The starting design was an 84-residue minibinder that laid its third helix across a mostly helical face of bacterial zeta toxin.

Target sequence: MPKLYIISGCNGAGKTTASYTILPEMLDCREFVNADEIARGISPFKPESVSIQAGKIMIERISNLMANGTDFAIETTLATKIYAKIIRYAQERGYKVTLLFFWLSMPNLAVERVKMRVASGGHNIEEKTIRRRYDIGIKNLFSLYIPLCEYWMIINNSTIPQELIAEGGKSMEPKIYNKTTYNKLINYERTGD

Starting binder: MSEEEYREFRSKEIIAEVKRLVREHPATREFVRRLLGGRELEEMNLEELMEVLNELHERLFDMEIEKRIKRKRLIWDGKISPND

This is the structural model for those sequences.
Amino acid sequence: MPKLYIISGCNGAGKTTASYTILPEMLDCREFVNADEIARGISPFKPESVSIQAGKIMIERISNLMANGTDFAIETTLATKIYAKIIRYAQERGYKVTLLFFWLSMPNLAVERVKMRVASGGHNIEEKTIRRRYDIGIKNLFSLYIPLCEYWMIINNSTIPQELIAEGGKSMEPKIYNKTTYNKLINYERTGD
Amino acid sequence: MSEEEYREFRSKEIIAEVKRLVREHPATREFVRRLLGGRELEEMNLEELMEVLNELHERLFDMEIEKRIKRKRLIWDGKISPND
């Protein structure tokens, strides 16, 4: 049965590396799809300027993976609703979807981690964009993505070791391991942190 | 070029680009109007303009994905051929 992994969380959350610790079976998943990486492959210094072209390439690659029944992962902040359409498209083709959401306890931490990446030669993301995606990603997680996925986990990746906050699925009541944090997330309101 | 001159030049470039993208993609007009919140592009500082342009590019990416998914479904269902 083919599997789609949604590796999610704000910019700077350390999503890919943390995923292997949480789901070791993802080590067998060799196909990662990341919209930012596609755009950078087209235009390394102005990737935002090729958004339409990047969208064309992303869907063609996903369609080819699904035509072959290949497991794959998509990395995203969830700050857009478009991945819900991609999830439904994959489910129509028999995919089971597992969503991992890597949370950072403060948006300032996300900004600092991206700054460190940029200082090491990475590409810049504006602070306002990081904060917007942090806020919207949390809201979309609960309002849109959790109800869609066969299985999901919310992980606090602010410190080591990681903390499992909650898990659940379509046919499963949520198991909540940290009620205070979970309630903060489900009631999340945008702040000026 | 002074910092103020650079900022004004970049602001004008971004305003023109947003207007061009909305003209070419009329479906983005309401989205951009909501982003502006009743303000005109010319009332915004450079950082605000950069954010509007960034969000517009993100919207265009999403629109392209949606269009392509719809076409792929029609092909899969046999309602159109890949060459239509």

In the middle of the interface, binder Phe61, Ile65 and Ile69 covered a largely nonpolar patch that included target Gly55, Met58, Ile59 and Ile86. Charged side chains formed salt bridges on either side. All the structures and binding effects described here came from computation, not from experiment.

The first candidate, Ile65Val, scored above the start. Valine is a carbon shorter than isoleucine, yet it reached the same target residues: Gly55, Met58, Ile59, Ile82 and Ile86. It may have fitted more comfortably, though the unchanged contacts did not reveal why. This design became the incumbent, the best so far and the base for further mutations.

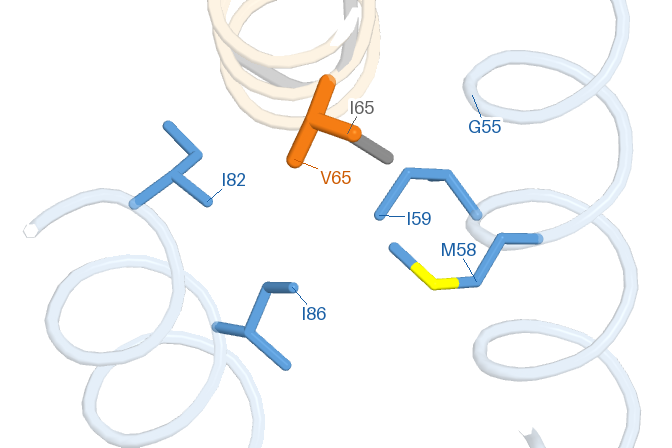
Ile65Val, with the old side chain in gray, the new in orange, and target Gly55, Met58, Ile59, Ile82 and Ile86 in blue. Each close-up shows one of several predicted models, with close polar atoms joined by dashes; the description keeps to bonds found in a majority of the models.

Trp76Asp was predicted to diminish binding sharply. The tryptophan, near the end of the third helix, had rested against target Arg93, and the model could not place the mutant reliably. Losing that broad ring may have mattered in this sequence, but aspartate can also pair with arginine, so the size of the drop went unexplained. The incumbent stayed.

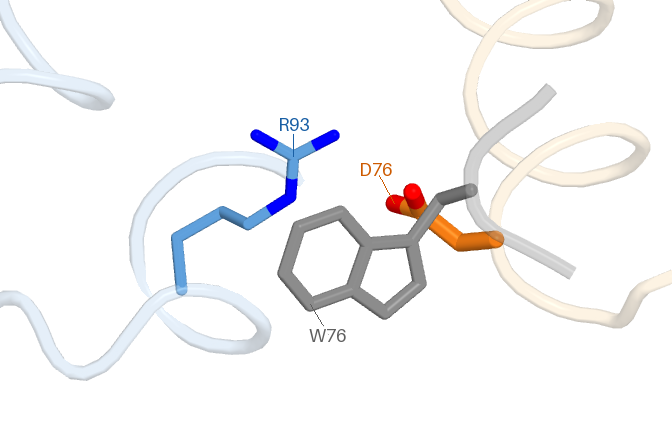
Trp76Asp beside target Arg93, with the variant laid onto the earlier pose.

His57Tyr + Glu66Gly scored below the incumbent and was dropped. His57 had hydrogen-bonded to target Ser51 and the backbone of target Glu48, whereas tyrosine only leaned on Pro47 and Glu48. Glycine gave up the salt bridge to target Lys85, and it also tends to loosen helices. Binder Arg20, Leu21 and His25 picked up contacts with target Glu48, but His25 and Leu60 left target Ile52. Either mutation could have caused the decline.

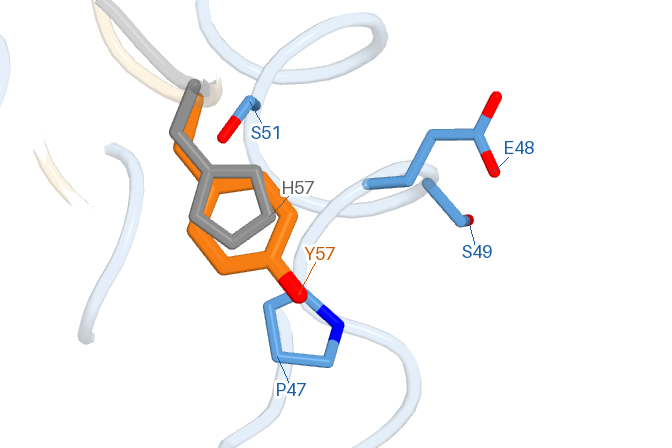
His57Tyr with target Pro47, Glu48, Ser49 and Ser51.

With Asp62Phe + Glu64Trp + Val65Tyr, the design was far less likely to bind, by the model, and was set aside. Asp62 had hydrogen-bonded to target Thr80, Glu64 had lain along target Ile52, Gly55 and Lys56, and Val65 had occupied the nonpolar patch. No dependable complex emerged. Three large rings plausibly overcrowded a close-fitting surface, though their effects could not be separated.

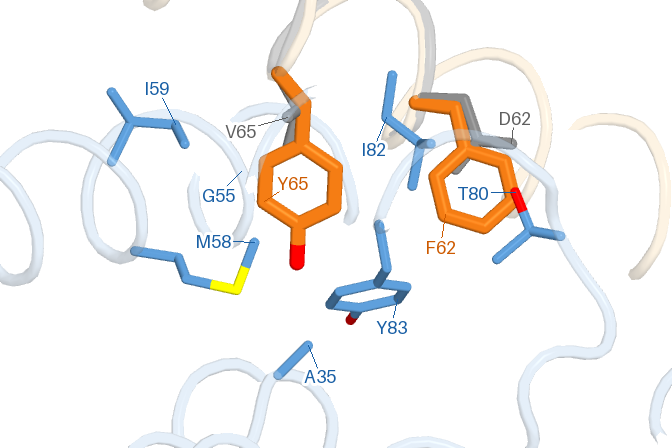
Val65Tyr and Asp62Phe superimposed on the earlier pose, near target Gly55, Met58, Thr80 and Ile82.

Phe61Leu + Asp62Gln + Val65Ile was expected to be a much weaker binder and was not kept. The binder shifted to another surface, with Leu61 on target Gln162, Gln62 on target Met26, and Ile65 among target Leu100, Met153 and Ile155. Since Ile65 had been compatible with the original site, the likelier causes were the loss of the Phe61 ring, the Asp62 hydrogen bond, or both.

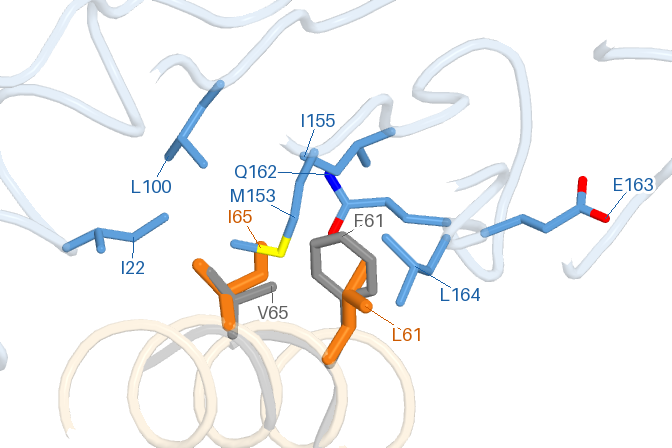
Val65Ile and Phe61Leu near target Leu100, Met153, Ile155 and Gln162, with the old binder laid onto the new pose.

Leu53Arg + Asn54Thr + Trp76Asp was predicted to boost binding. Leu53 had lacked a steady partner, but arginine reached target Glu48 and formed a salt bridge. Thr54 lost the asparagine's hydrogen bond to target Thr129 and only grazed the surface. Asp76 paired with target Arg93 and hydrogen-bonded to target Tyr89, while binder His57 gained contacts with target Ser49 and Ser51.

Complementary charges at widely spaced points may have steadied the helix. Trp76Asp alone had fared very badly, so its effect evidently depended on the accompanying mutations. All three were carried forward.

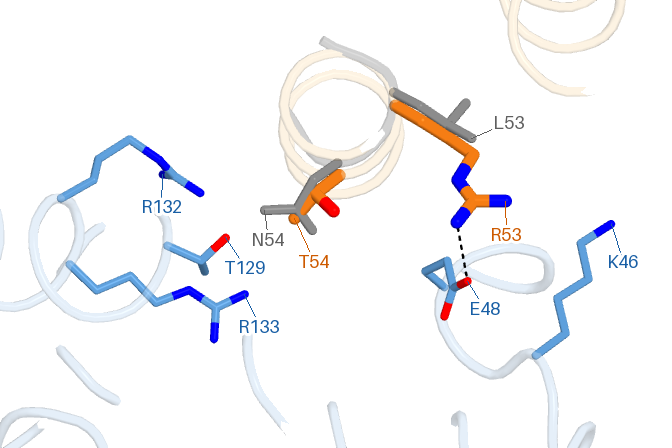
Asn54Thr and Leu53Arg with target Glu48, Thr129, Arg132 and Arg133.

His57Asn + Leu60Ser scored far below this new incumbent and was discarded. His57 had nestled against target Glu48, Ser49 and Ser51, and Leu60 had covered target Ile52. The mutant had no trustworthy placement. Asparagine may have been too short to reproduce the histidine's hydrogen bonds, and serine offers little to an exposed isoleucine.

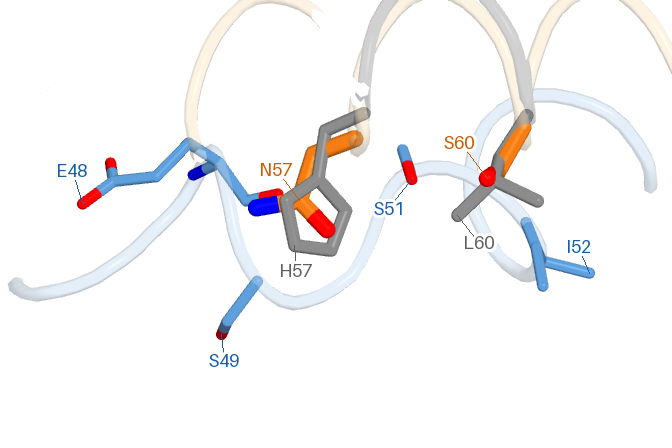
His57Asn and Leu60Ser overlaid on the earlier pose, beside target Glu48, Ser49, Ser51 and Ile52.

For Glu48Asp + Arg59Lys, predicted binding was stronger, and both mutations joined the incumbent. The binder's own Glu48 had only brushed target Lys128, whereas the shorter aspartate formed a salt bridge with it. Binder Glu51 also settled against target Arg132. Position 59 had no lasting target contact before or after, which made the new charge pair the more plausible cause, although it was not tested alone.

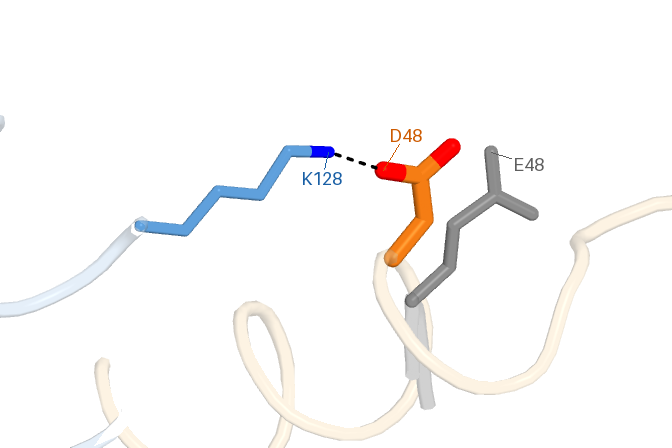
Binder Glu48Asp next to target Lys128.

Phe61Arg made the design much less likely to bind, by the model, so phenylalanine stayed. Its ring had lain over target Ala35, Ser51, Ala54, Gly55 and Met58, where mostly small side chains left room for a flat hydrophobic group. The mutant docked differently, with Arg61 against target Phe102 and Gln162 and hydrogen-bonded to Asn157. Burying a charge at the original spot was probably too costly.

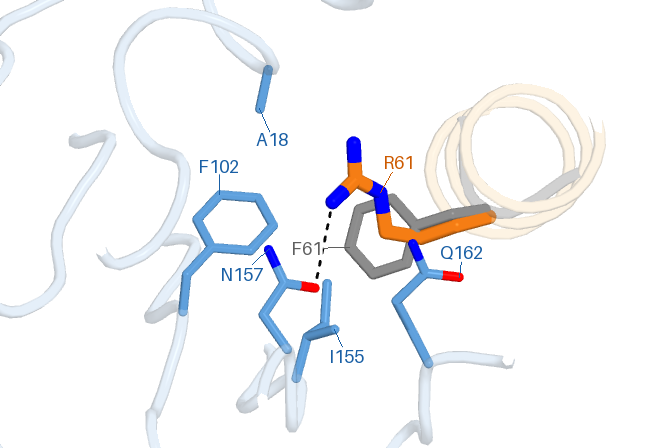
Phe61Arg near target Phe102, Asn157 and Gln162, with the old binder superimposed on the new pose.

The Arg68Glu candidate was expected to be a stronger binder and became the incumbent. Arginine had touched target Lys56 and Ile59, putting its positive charge close to the lysine's. Glutamate kept both contacts, although binder Glu64 slipped off target Gly55. No new salt bridge appeared, so relief of repulsion was the simplest reading.

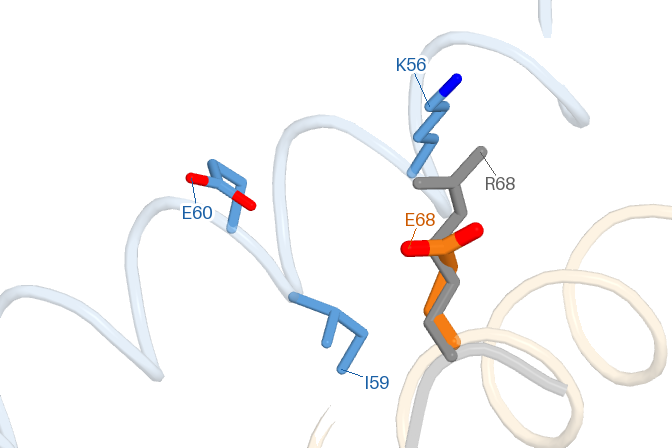
Arg68Glu with target Lys56, Ile59 and Glu60.

Predicted binding was weaker with Phe61Asp, which was not adopted. Aspartate hydrogen-bonded to target Ser51 but gave up the ring's nonpolar packing, and binder Arg53 lost its salt bridge to target Glu48. A new bridge between binder Glu64 and target Lys56 apparently could not compensate. With either charge faring poorly at position 61, the patch seemed to need hydrophobic cover.

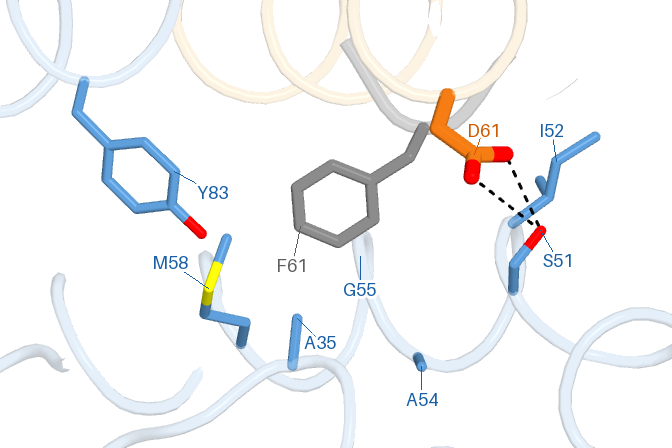
Phe61Asp among target Ala35, Ser51, Ala54, Gly55 and Met58.

Glu66Trp scored about level with the incumbent. Tryptophan still lay against target Lys85 but could not make the glutamate's salt bridge. Ring packing along the lysine may have offset the loss, or the bridge may have contributed little. Glu66 was retained.

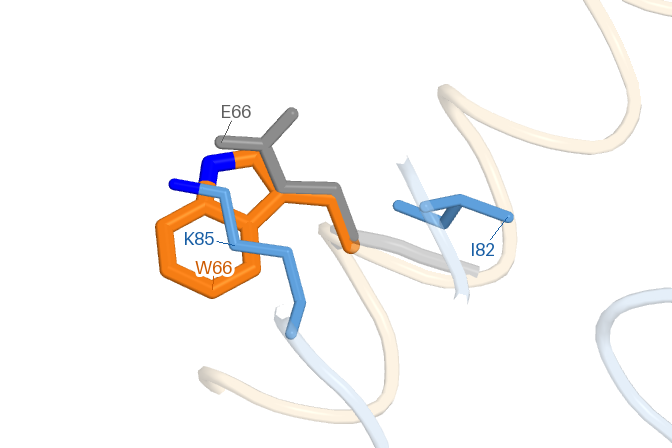
Glu66Trp beside target Ile82 and Lys85.

Lys72Arg left predicted binding essentially unchanged. Arginine kept the lysine's contacts with target Ser63 and Tyr89 but no longer paired with target Glu60, suggesting that this salt bridge was dispensable. The incumbent kept its lysine.

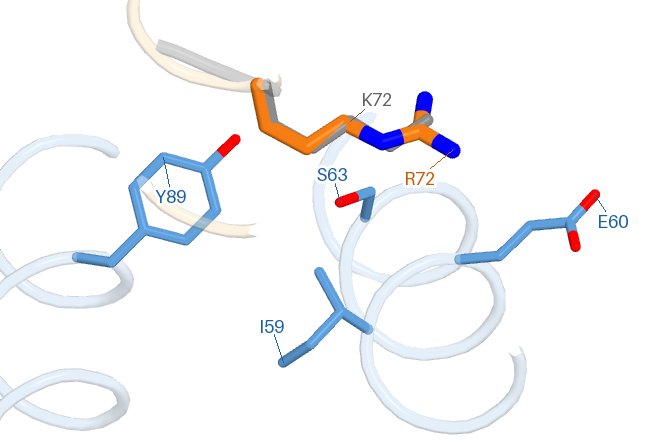
Lys72Arg with target Ile59, Glu60, Ser63 and Tyr89.

The Glu13Gln candidate was about as likely to bind as the incumbent, by the model, and was not carried forward. This position lay in the first helix, and neither side chain held a steady target contact. Binder Arg53 lost some packing against target Glu48 at no evident cost.

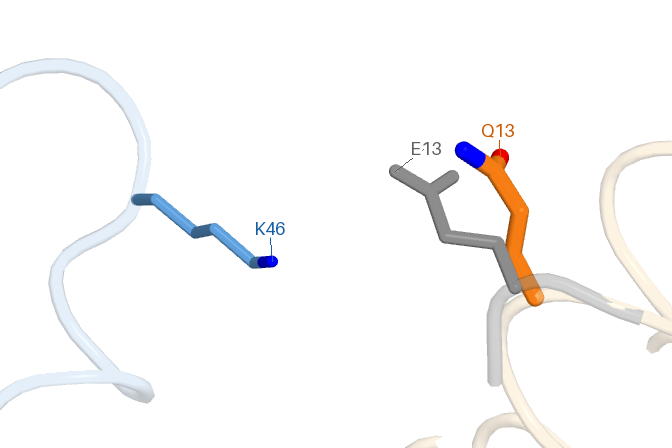
Glu13Gln shown with target Lys46.

Glu58Gln was predicted to diminish binding. The glutamate had formed salt bridges with target Arg132 and Arg133, while glutamine only skimmed target Thr80 and Arg133. Because the two side chains are nearly the same size, the missing negative charge was the likely cause. Glu58 stayed.

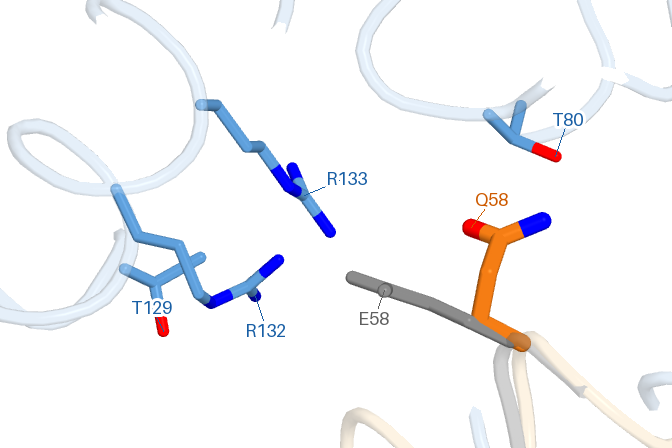
Glu58Gln near target Thr80, Thr129, Arg132 and Arg133.

The best design overall was therefore the incumbent established by Arg68Glu. Relative to the start it carried Glu48Asp + Leu53Arg + Asn54Thr + Arg59Lys + Ile65Val + Arg68Glu + Trp76Asp. It scored far above the start, and its interface was modelled with confidence.

Final binder: MSEEEYREFRSKEIIAEVKRLVREHPATREFVRRLLGGRELEEMNLEDLMEVRTELHEKLFDMEVEKEIKRKRLIDDGKISPND

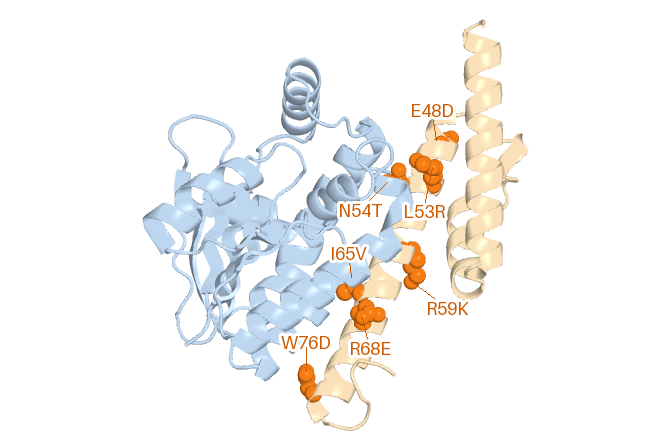
The whole final complex, with the target pale blue, the binder pale orange, and side chains that differ from the start as orange spheres.

Taken together, the predictions favored a helix with a hydrophobic center: phenylalanine at binder position 61 and a compact valine at 65, flanked by Leu60 and Ile69. His57 and Asp62 supplied nearby hydrogen bonds, though they and Leu60 were only changed in combinations, and Ile69 was never varied.

Around that center, the model preferred charges that complemented the target. The clearest cases were Glu58 facing target Arg132 and Arg133, and Glu68 beside target Lys56. Grouped mutations also supported Asp48, Arg53 and Asp76 opposite target Lys128, Glu48 and Arg93, respectively. Binder position 66 tolerated tryptophan, and 72 tolerated arginine. For predicted binding, the things to avoid were a charge at 61, a neutral replacement at 58, a positive residue at 68, shrinking 57 and 60 together, and crowding 62, 64 and 65 with large rings all at once.